Client: How does a small protein grip a site where greasy and aromatic side chains lie among charges and exposed backbone? The target is an SCP domain-containing protein from flowering plants (Mesangiospermae), and the binder has 64 residues.

Target sequence: MTFPCLACLILPLNAQDSPQDYLNAHNQARAAVGVGPMTWDNKVAAFAQNYASQRAGDCNLVHSSNRPYGENLAKSSGDLSGKDAVKLWVDEKAFYDYNSNSCAAGKQCGHYTQVVWRNSVRLGCAKVKCNNGGTFIGCNYDPPGNFVGQRPY

Starting binder: MSKKERELLREPAVSELEAVAGIMARKSGRAGRRLRRRIERMSDEEIFRALKRYDKKYPIELAQ

The predicted pose of the binder on its target:
Amino acid sequence: MTFPCLACLILPLNAQDSPQDYLNAHNQARAAVGVGPMTWDNKVAAFAQNYASQRAGDCNLVHSSNRPYGENLAKSSGDLSGKDAVKLWVDEKAFYDYNSNSCAAGKQCGHYTQVVWRNSVRLGCAKVKCNNGGTFIGCNYDPPGNFVGQRPY
Amino acid sequence: MSKKERELLREPAVSELEAVAGIMARKSGRAGRRLRRRIERMSDEEIFRALKRYDKKYPIELAQ
Repeated sequence: MTFPCLACLILPLNAQDSPQDYLNAHNQARAAVGVGPMTWDNKVAAFAQNYASQRAGDCNLVHSSNRPYGENLAKSSGDLSGKDAVKLWVDEKAFYDYNSNSCAAGKQCGHYTQVVWRNSVRLGCAKVKCNNGGTFIGCNYDPPGNFVGQRPY
Repeated sequence: MSKKERELLREPAVSELEAVAGIMARKSGRAGRRLRRRIERMSDEEIFRALKRYDKKYPIELAQ
């Protein structure tokens, strides 16, 4: 008698938007630079969900106001996955110079630096479908990172 | 675009094009899967050309 692999039978075809998908993408980038992993936090995630829901009507890519968290946002006209949103944030590493703690002219690096911010240890993310059919994705970070003049690690 | 700029921009461009291919695969399947397979073999110039074509169809924006 052989035991079938139950994990193989129940694996989702493609969840790409789960808490674990967001965590894995963040923690891979953090591990690459020697920074400890984040953990999922339901309170931070509830904030991200609430804000994404507020944006679903207009899908406008604007940051939340008076937030107690760091924040990375993305939107698309299509069904962008959470995993891919994080990857796009992490790719800003290509423009970031750690030694000078600066970003290449005309580029943004603040999404990457928040992802790898050592002191940000609690993560929560959400994805919503917008009324126009697009996608709005946000992640929030506790404590917040990206303090001016400080390196992320 | 200089060779140095293309080398710097390739990885972000590949990631964006792969995200577009994922969007397409979740919508209609065949075209997105076909694009995904082609990305692995594209030159720098092919990547940037493909991204220019598909960015109009499936724009992705990140907040500053």

Consultant: The starting design lays its first helix against a target helix, and a short strand near its C-terminus along a target strand. All structures and outcomes here are model predictions, untested by experiment.

Client: With Leu62Ser+Ala63His, would the binder hold on more firmly?

Consultant: No, far less firmly, by prediction. Binder Leu62 rests against the target's Ala74, Leu88 and Trp89; serine keeps only a hydrogen bond to Trp89. The new histidine retains its backbone bonds but stops nestling against target Leu73. Lost nonpolar contact probably matters, though either change could be responsible.

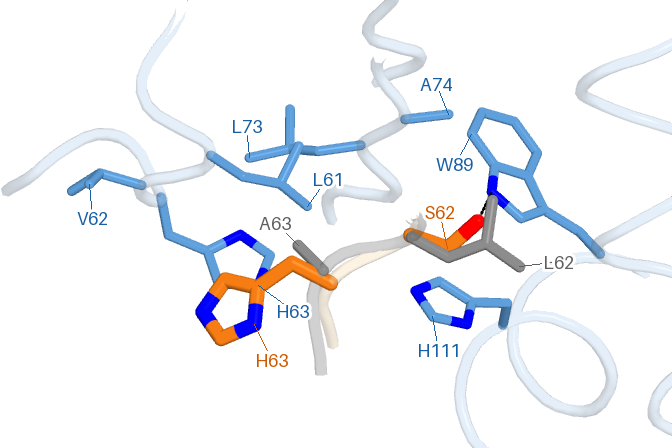
Leu62Ser+Ala63His near target Leu73, Ala74 and Trp89, with old side chains gray, new ones orange and target residues blue. Dashes in these pictures mark polar contacts in a single prediction; a bond that most other predictions lack is treated as absent in the text.

Client: Is Pro12Ala neutral for binding?

Consultant: Yes, it is predicted to be neutral. In the binder's first helix, proline touches target Asp91, Ala94 and Phe95, while alanine reaches only Asp91. The lost contacts seem dispensable.

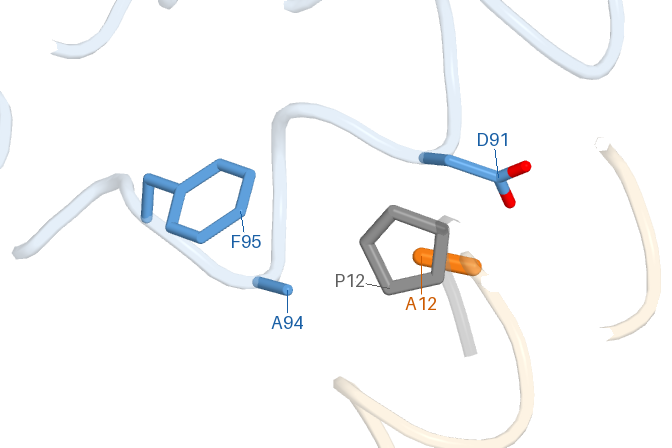
Pro12Ala beside target Asp91, Ala94 and Phe95.

Client: What's the effect of Ile60Leu+Glu61Met?

Consultant: Negative, strongly so in the model, with no reliable placement for this mutant. In the binder's strand, Ile60 lies against target Leu80 and Leu88, and Glu61 pairs its backbone with target Lys75. Losing isoleucine's strand-favoring branch, or the negative charge near that lysine, might explain it.

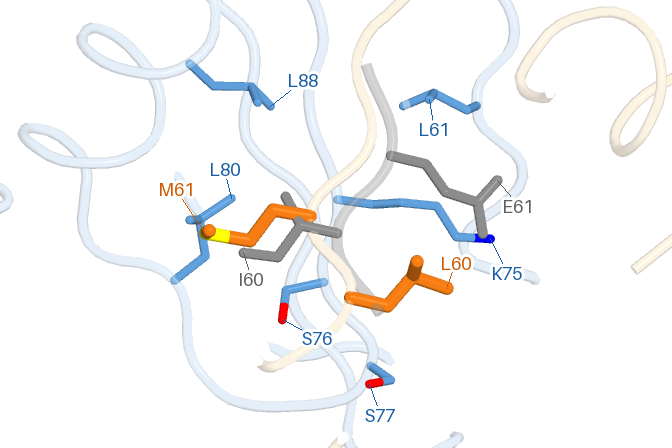
Ile60Leu+Glu61Met near target Lys75, Leu80 and Leu88.

Client: Does Ser15Gly+Ile60Pro disrupt association?

Consultant: Yes, severe disruption is predicted, and no convincing complex emerges. Binder Ser15 hydrogen-bonds to target Lys87 and Asp91, which glycine's missing side chain rules out. Proline, meanwhile, suits a strand poorly. Either could be enough.

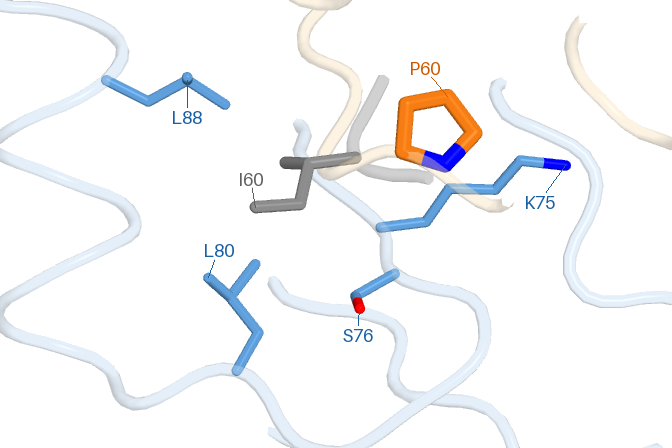
Ile60Pro near target Leu80 and Leu88.

Client: Would Pro59Arg+Leu62Ala give a firmer hold?

Consultant: No, a far weaker one is expected, with the binder's position uncertain. Binder Pro59 makes backbone bonds to target Ser76 and Ser77, and arginine may loosen that loop. Alanine at 62 probably leaves a gap beside target Leu88 and Trp89.

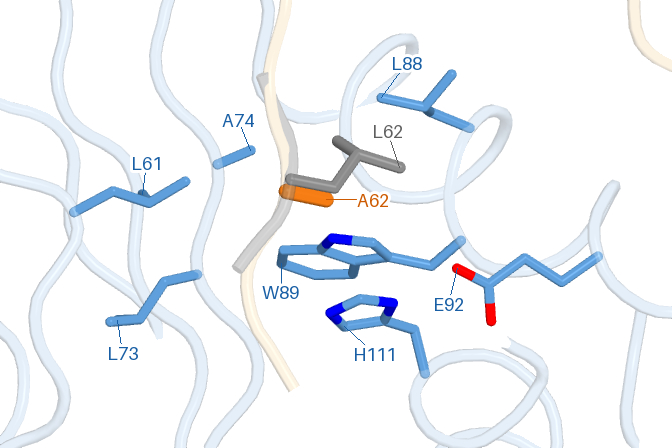
Leu62Ala near target Ala74, Leu88 and Trp89.

Client: Is Ala19Val+Ile23Phe a neutral change?

Consultant: No, it's computed to be very detrimental. Binder residue 19 adds target Leu88 to its Asp84 contact, and residue 23 adds Asp79 to Gly78 and Leu80. However, binder Leu8 leaves target Ala94 and Phe95. Perhaps the added bulk tilts the helix.

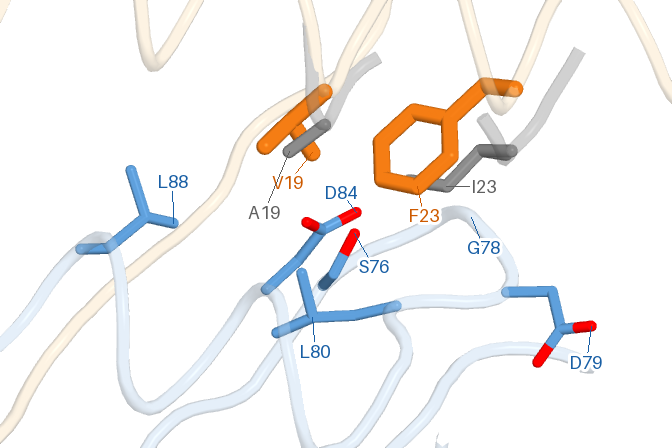
Ala19Val+Ile23Phe near target Asp79, Leu80, Asp84 and Leu88.

Client: What effect does Leu9Met+Ile23Leu have?

Consultant: A large negative one, the model says. Methionine keeps target Phe95 and reaches Lys107, while leucine adds target Asp79. Binder Leu8 and Pro12 lose contacts, and binder Pro59 loses its bond to target Ser76. These mild swaps may shift the whole fit.

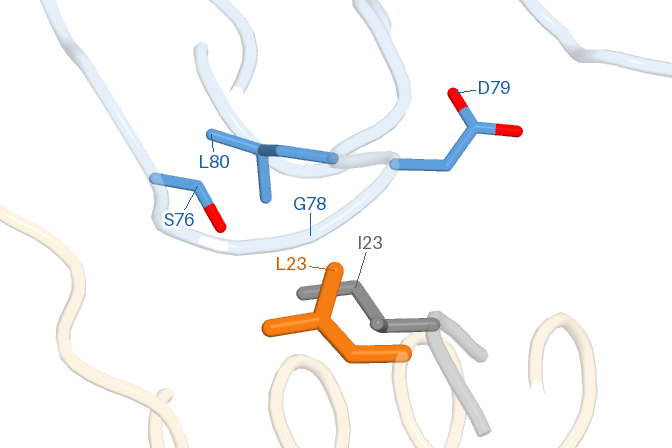
Ile23Leu beside target Gly78, Asp79 and Leu80.

Client: Does Glu16Tyr+Leu62Phe disrupt association?

Consultant: No, association is predicted to be promoted, and this mutant becomes the running best. Binder Phe62 meets the same target Ala74, Leu88 and Trp89 as leucine, and its ring may fill that hollow better. Binder residue 16 only grazes target Leu88 before and after, while binder Pro12 lets go of target Ala94 and Phe95. This pair alone cannot assign the credit.

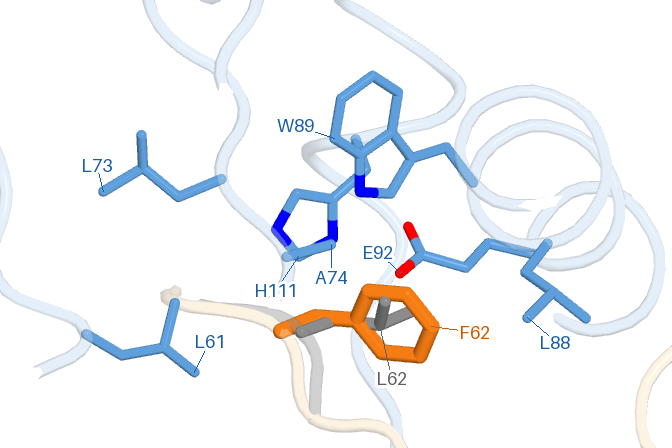
Leu62Phe near target Ala74, Leu88 and Trp89.

Client: Building on that, would Ile23Tyr+Ala63Trp hold more firmly?

Consultant: No, much less firmly in the model, and the binder docks differently. Residue 23 leaves target Gly78 and Leu80 for Gln150. Tryptophan loses alanine's backbone pairing with target Leu73 and lies against Gln108, Gly110 and His111. One or both rings may be too large for the original arrangement.

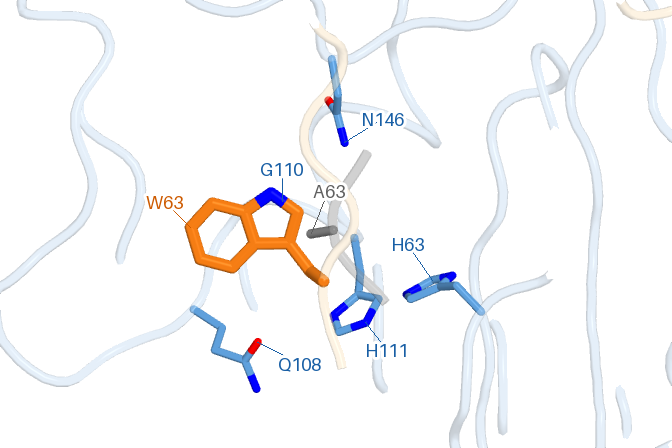
Ala63Trp near target Gln108, Gly110 and His111, with the old binder laid onto the new pose.

Client: Is Ile23Arg neutral?

Consultant: No, it's predicted to be detrimental. Arginine hydrogen-bonds to target Ser76, Ser77 and the Asp79 backbone, but gives up Leu80. Binder Arg26 also loses its backbone bond and close fit with Asp79. The new polar bonds apparently don't repay those losses.

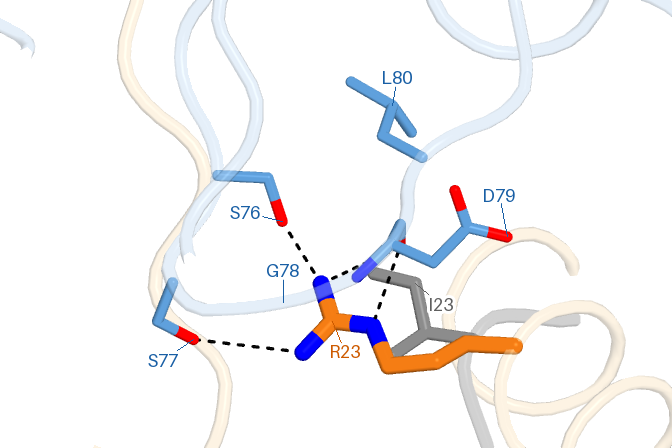
Ile23Arg along the target loop from Ser76 to Leu80.

Client: And the effect of Phe62Tyr?

Consultant: Negative, by prediction. The binder settles elsewhere, its ring leaving target Ala74, Leu88 and Trp89 and hydrogen-bonding to Arg67 and the Tyr69 backbone. The original hollow probably accommodates a hydroxyl poorly.

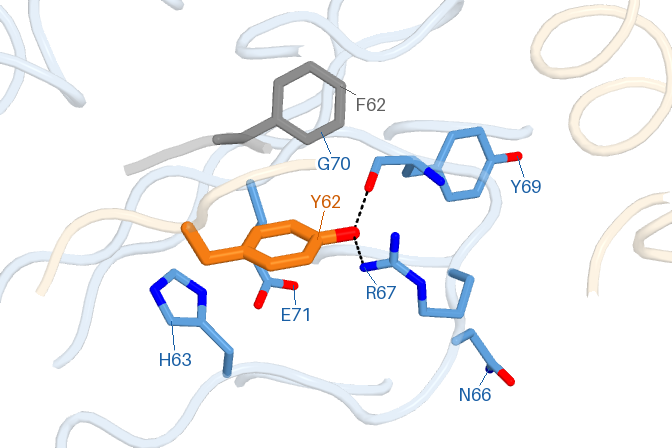
Phe62Tyr near target Arg67 and Tyr69, with the old binder laid onto the new pose.

Client: Does Glu61Pro+Phe62Tyr disrupt association?

Consultant: Yes, badly, according to the model, which finds no dependable arrangement. Proline lacks the backbone NH used in strand pairing, so it plausibly breaks the binder's link to target Lys75, compounding the tyrosine's cost.

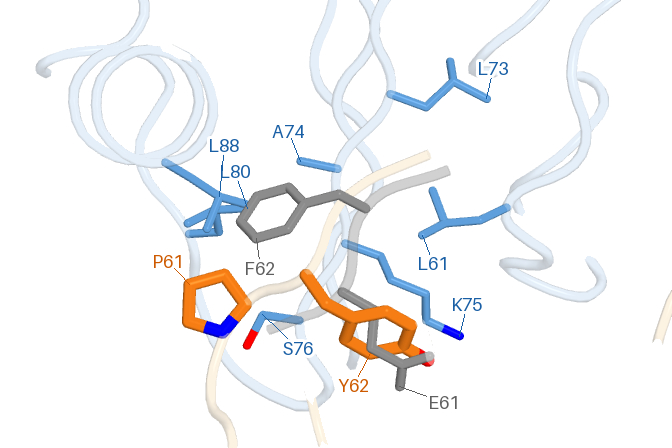
Glu61Pro+Phe62Tyr near target Ala74, Lys75 and Leu88.

Client: Would Glu18Asn tighten the hold?

Consultant: No, the expected hold is about as firm as before. Either side chain on the binder's helix only brushes target Asp84, so the charge seems unimportant.

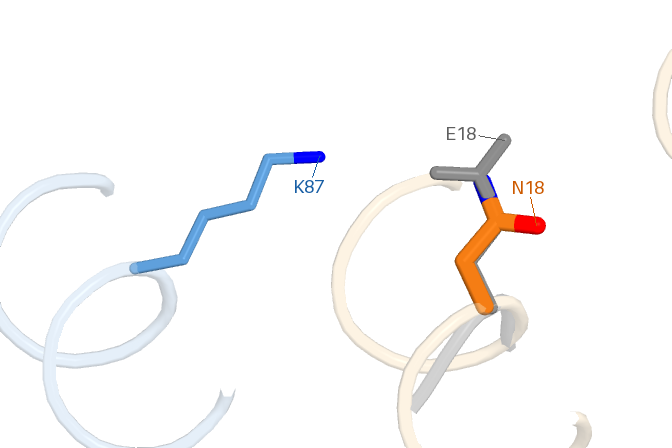
Glu18Asn with target Lys87.

Client: Is Tyr16Thr neutral?

Consultant: Yes, neutral as computed. Threonine, like tyrosine, scarcely reaches target Leu88, and a few added contacts with the target's Ser76 to Asp79 loop bring no clear benefit. That points to binder Phe62 as the likelier source of the earlier gain. Tyr16 stays in the running best.

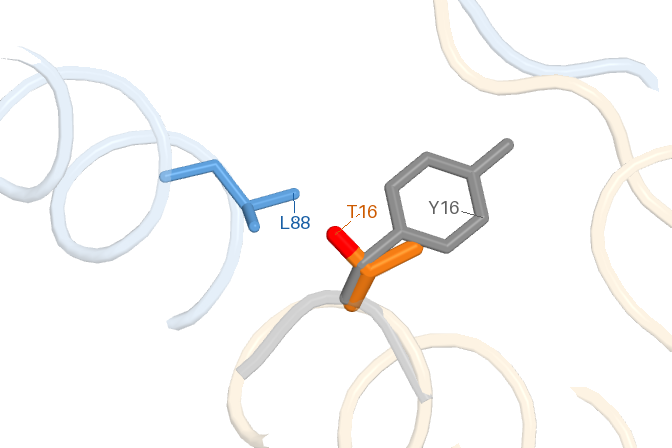
Tyr16Thr beside target Leu88.

Client: What does Pro12Asp+Ile23Arg do to binding?

Consultant: The predicted effect is sharply negative, with no trustworthy docking. Arginine was already costly alone. Binder Pro12 touches target Asp91, so an aspartate there may add repulsion between like charges.

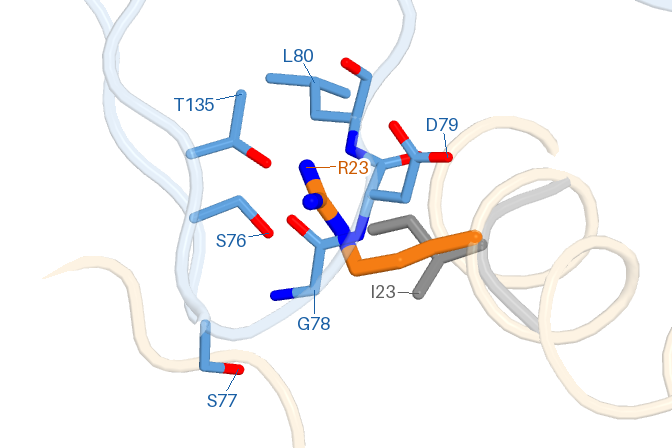
Ile23Arg near target Asp79 and Leu80, with the mutant laid onto the earlier design's pose.

Client: Does Ala19Met disrupt association?

Consultant: Yes, heavily, and the model cannot place the binder reliably. Binder Ala19 sits against target Asp84, probably with too little room for anything larger. That would fit the earlier mutant containing valine too.

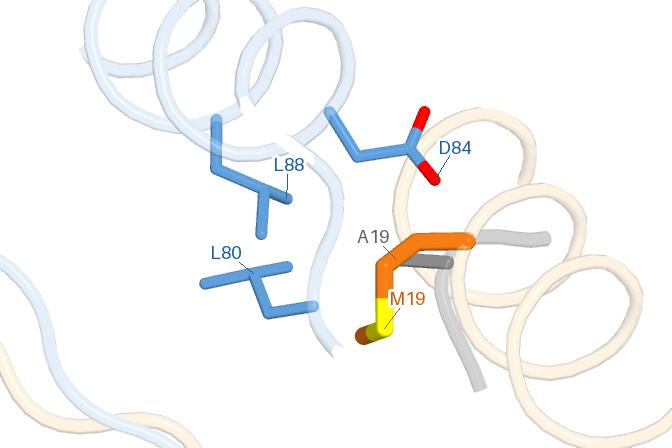
Ala19Met near target Leu80, Asp84 and Leu88.

Client: With Leu9Glu+Ile23Glu, would the binder hold more firmly?

Consultant: No, less firmly, it is predicted. Binder residue 9 loses target Phe95, although binder Pro12 regains it. Glu23 keeps target Gly78 and Leu80 and hydrogen-bonds to Ser76, but brings negative charge beside Asp79. Either the lost nonpolar contact or that charge could be the cost.

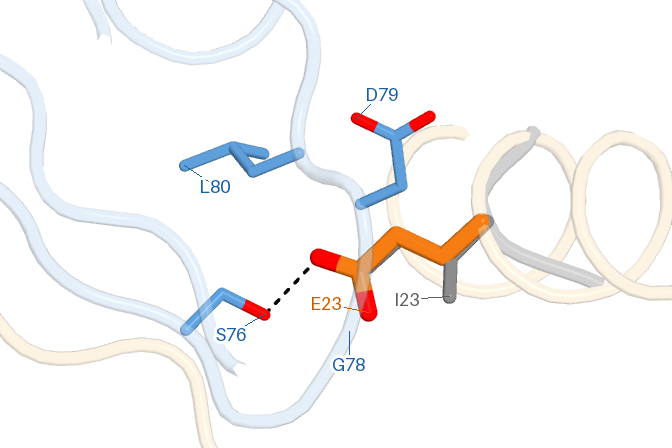
Ile23Glu near target Ser76, Asp79 and Leu80.

Client: Is Ala63Tyr neutral?

Consultant: No, it's highly detrimental in the model. The binder's tyrosine still touches target Leu61 and His63 and adds Val62, but loses both contact and backbone pairing with Leu73. As with histidine and tryptophan, bulk here seems to prevent a close approach to Leu73.

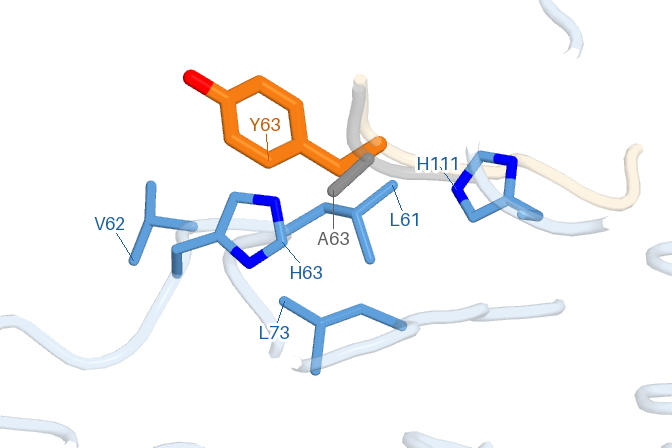
Ala63Tyr near target Leu61, Val62, His63 and Leu73.

Client: What's the effect of Asp55Arg?

Consultant: Positive, as predicted, making it the running best. Neither residue, in the binder's third helix, touches the target consistently. Binder Ile23 gains contact with target Asp79, but the contacts don't really explain the improvement.

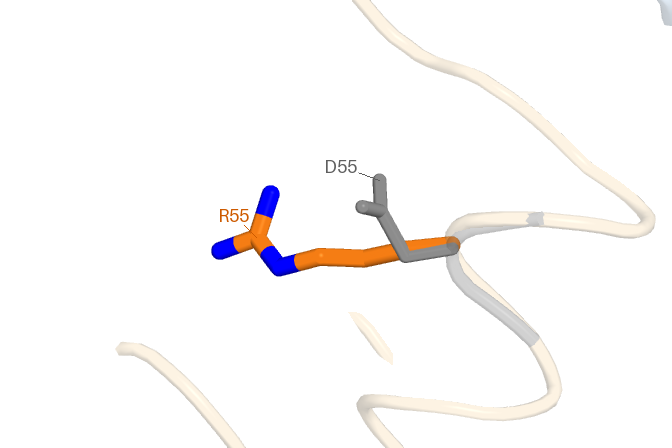
Asp55Arg, with no target residue close enough to be drawn.

Client: Which design comes out best overall?

Consultant: The one carrying Glu16Tyr+Asp55Arg+Leu62Phe. It is predicted to bind far better than the start, and its interface is modelled with confidence.

Final binder: MSKKERELLREPAVSYLEAVAGIMARKSGRAGRRLRRRIERMSDEEIFRALKRYRKKYPIEFAQ

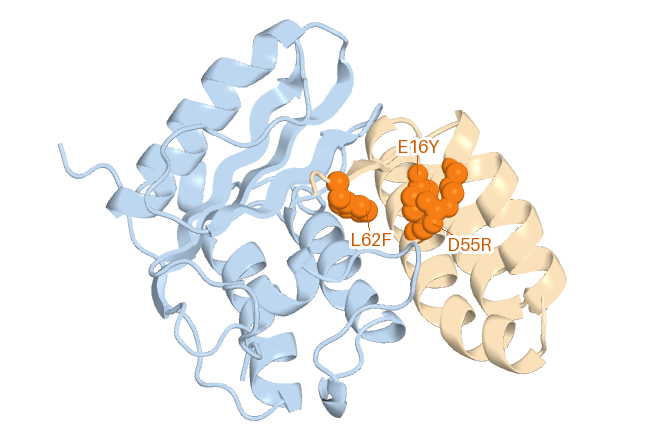
The whole final complex, with the target pale blue, the binder pale orange and side chains that differ from the start as orange spheres.

Client: So what does this target want from a binder?

Consultant: The predictions favor a strand whose backbone pairs with target Leu73, Lys75 and Ser77. On the binder, that means keeping Pro59, Ile60 and Glu61, though these were only changed in pairs. Position 62 does best with a nonpolar ring against target Ala74, Leu88 and Trp89, and position 63 with a small alanine.

Along the binder's helix, they favor a small Ala19 against target Asp84 and a nonpolar Ile23 against Gly78 and Leu80. The best design also keeps Leu9 on target Phe95, Ser15 bonded to Lys87 and Asp91, and Arg26 in a salt bridge with Asp79. Binder positions 12, 16 and 18 tolerate some change, and arginine is favored at 55 for unclear reasons.

The predictions argue against bulk at binder positions 19 and 63, a small or hydroxyl-bearing residue at 62, charge at 23, and proline within the strand.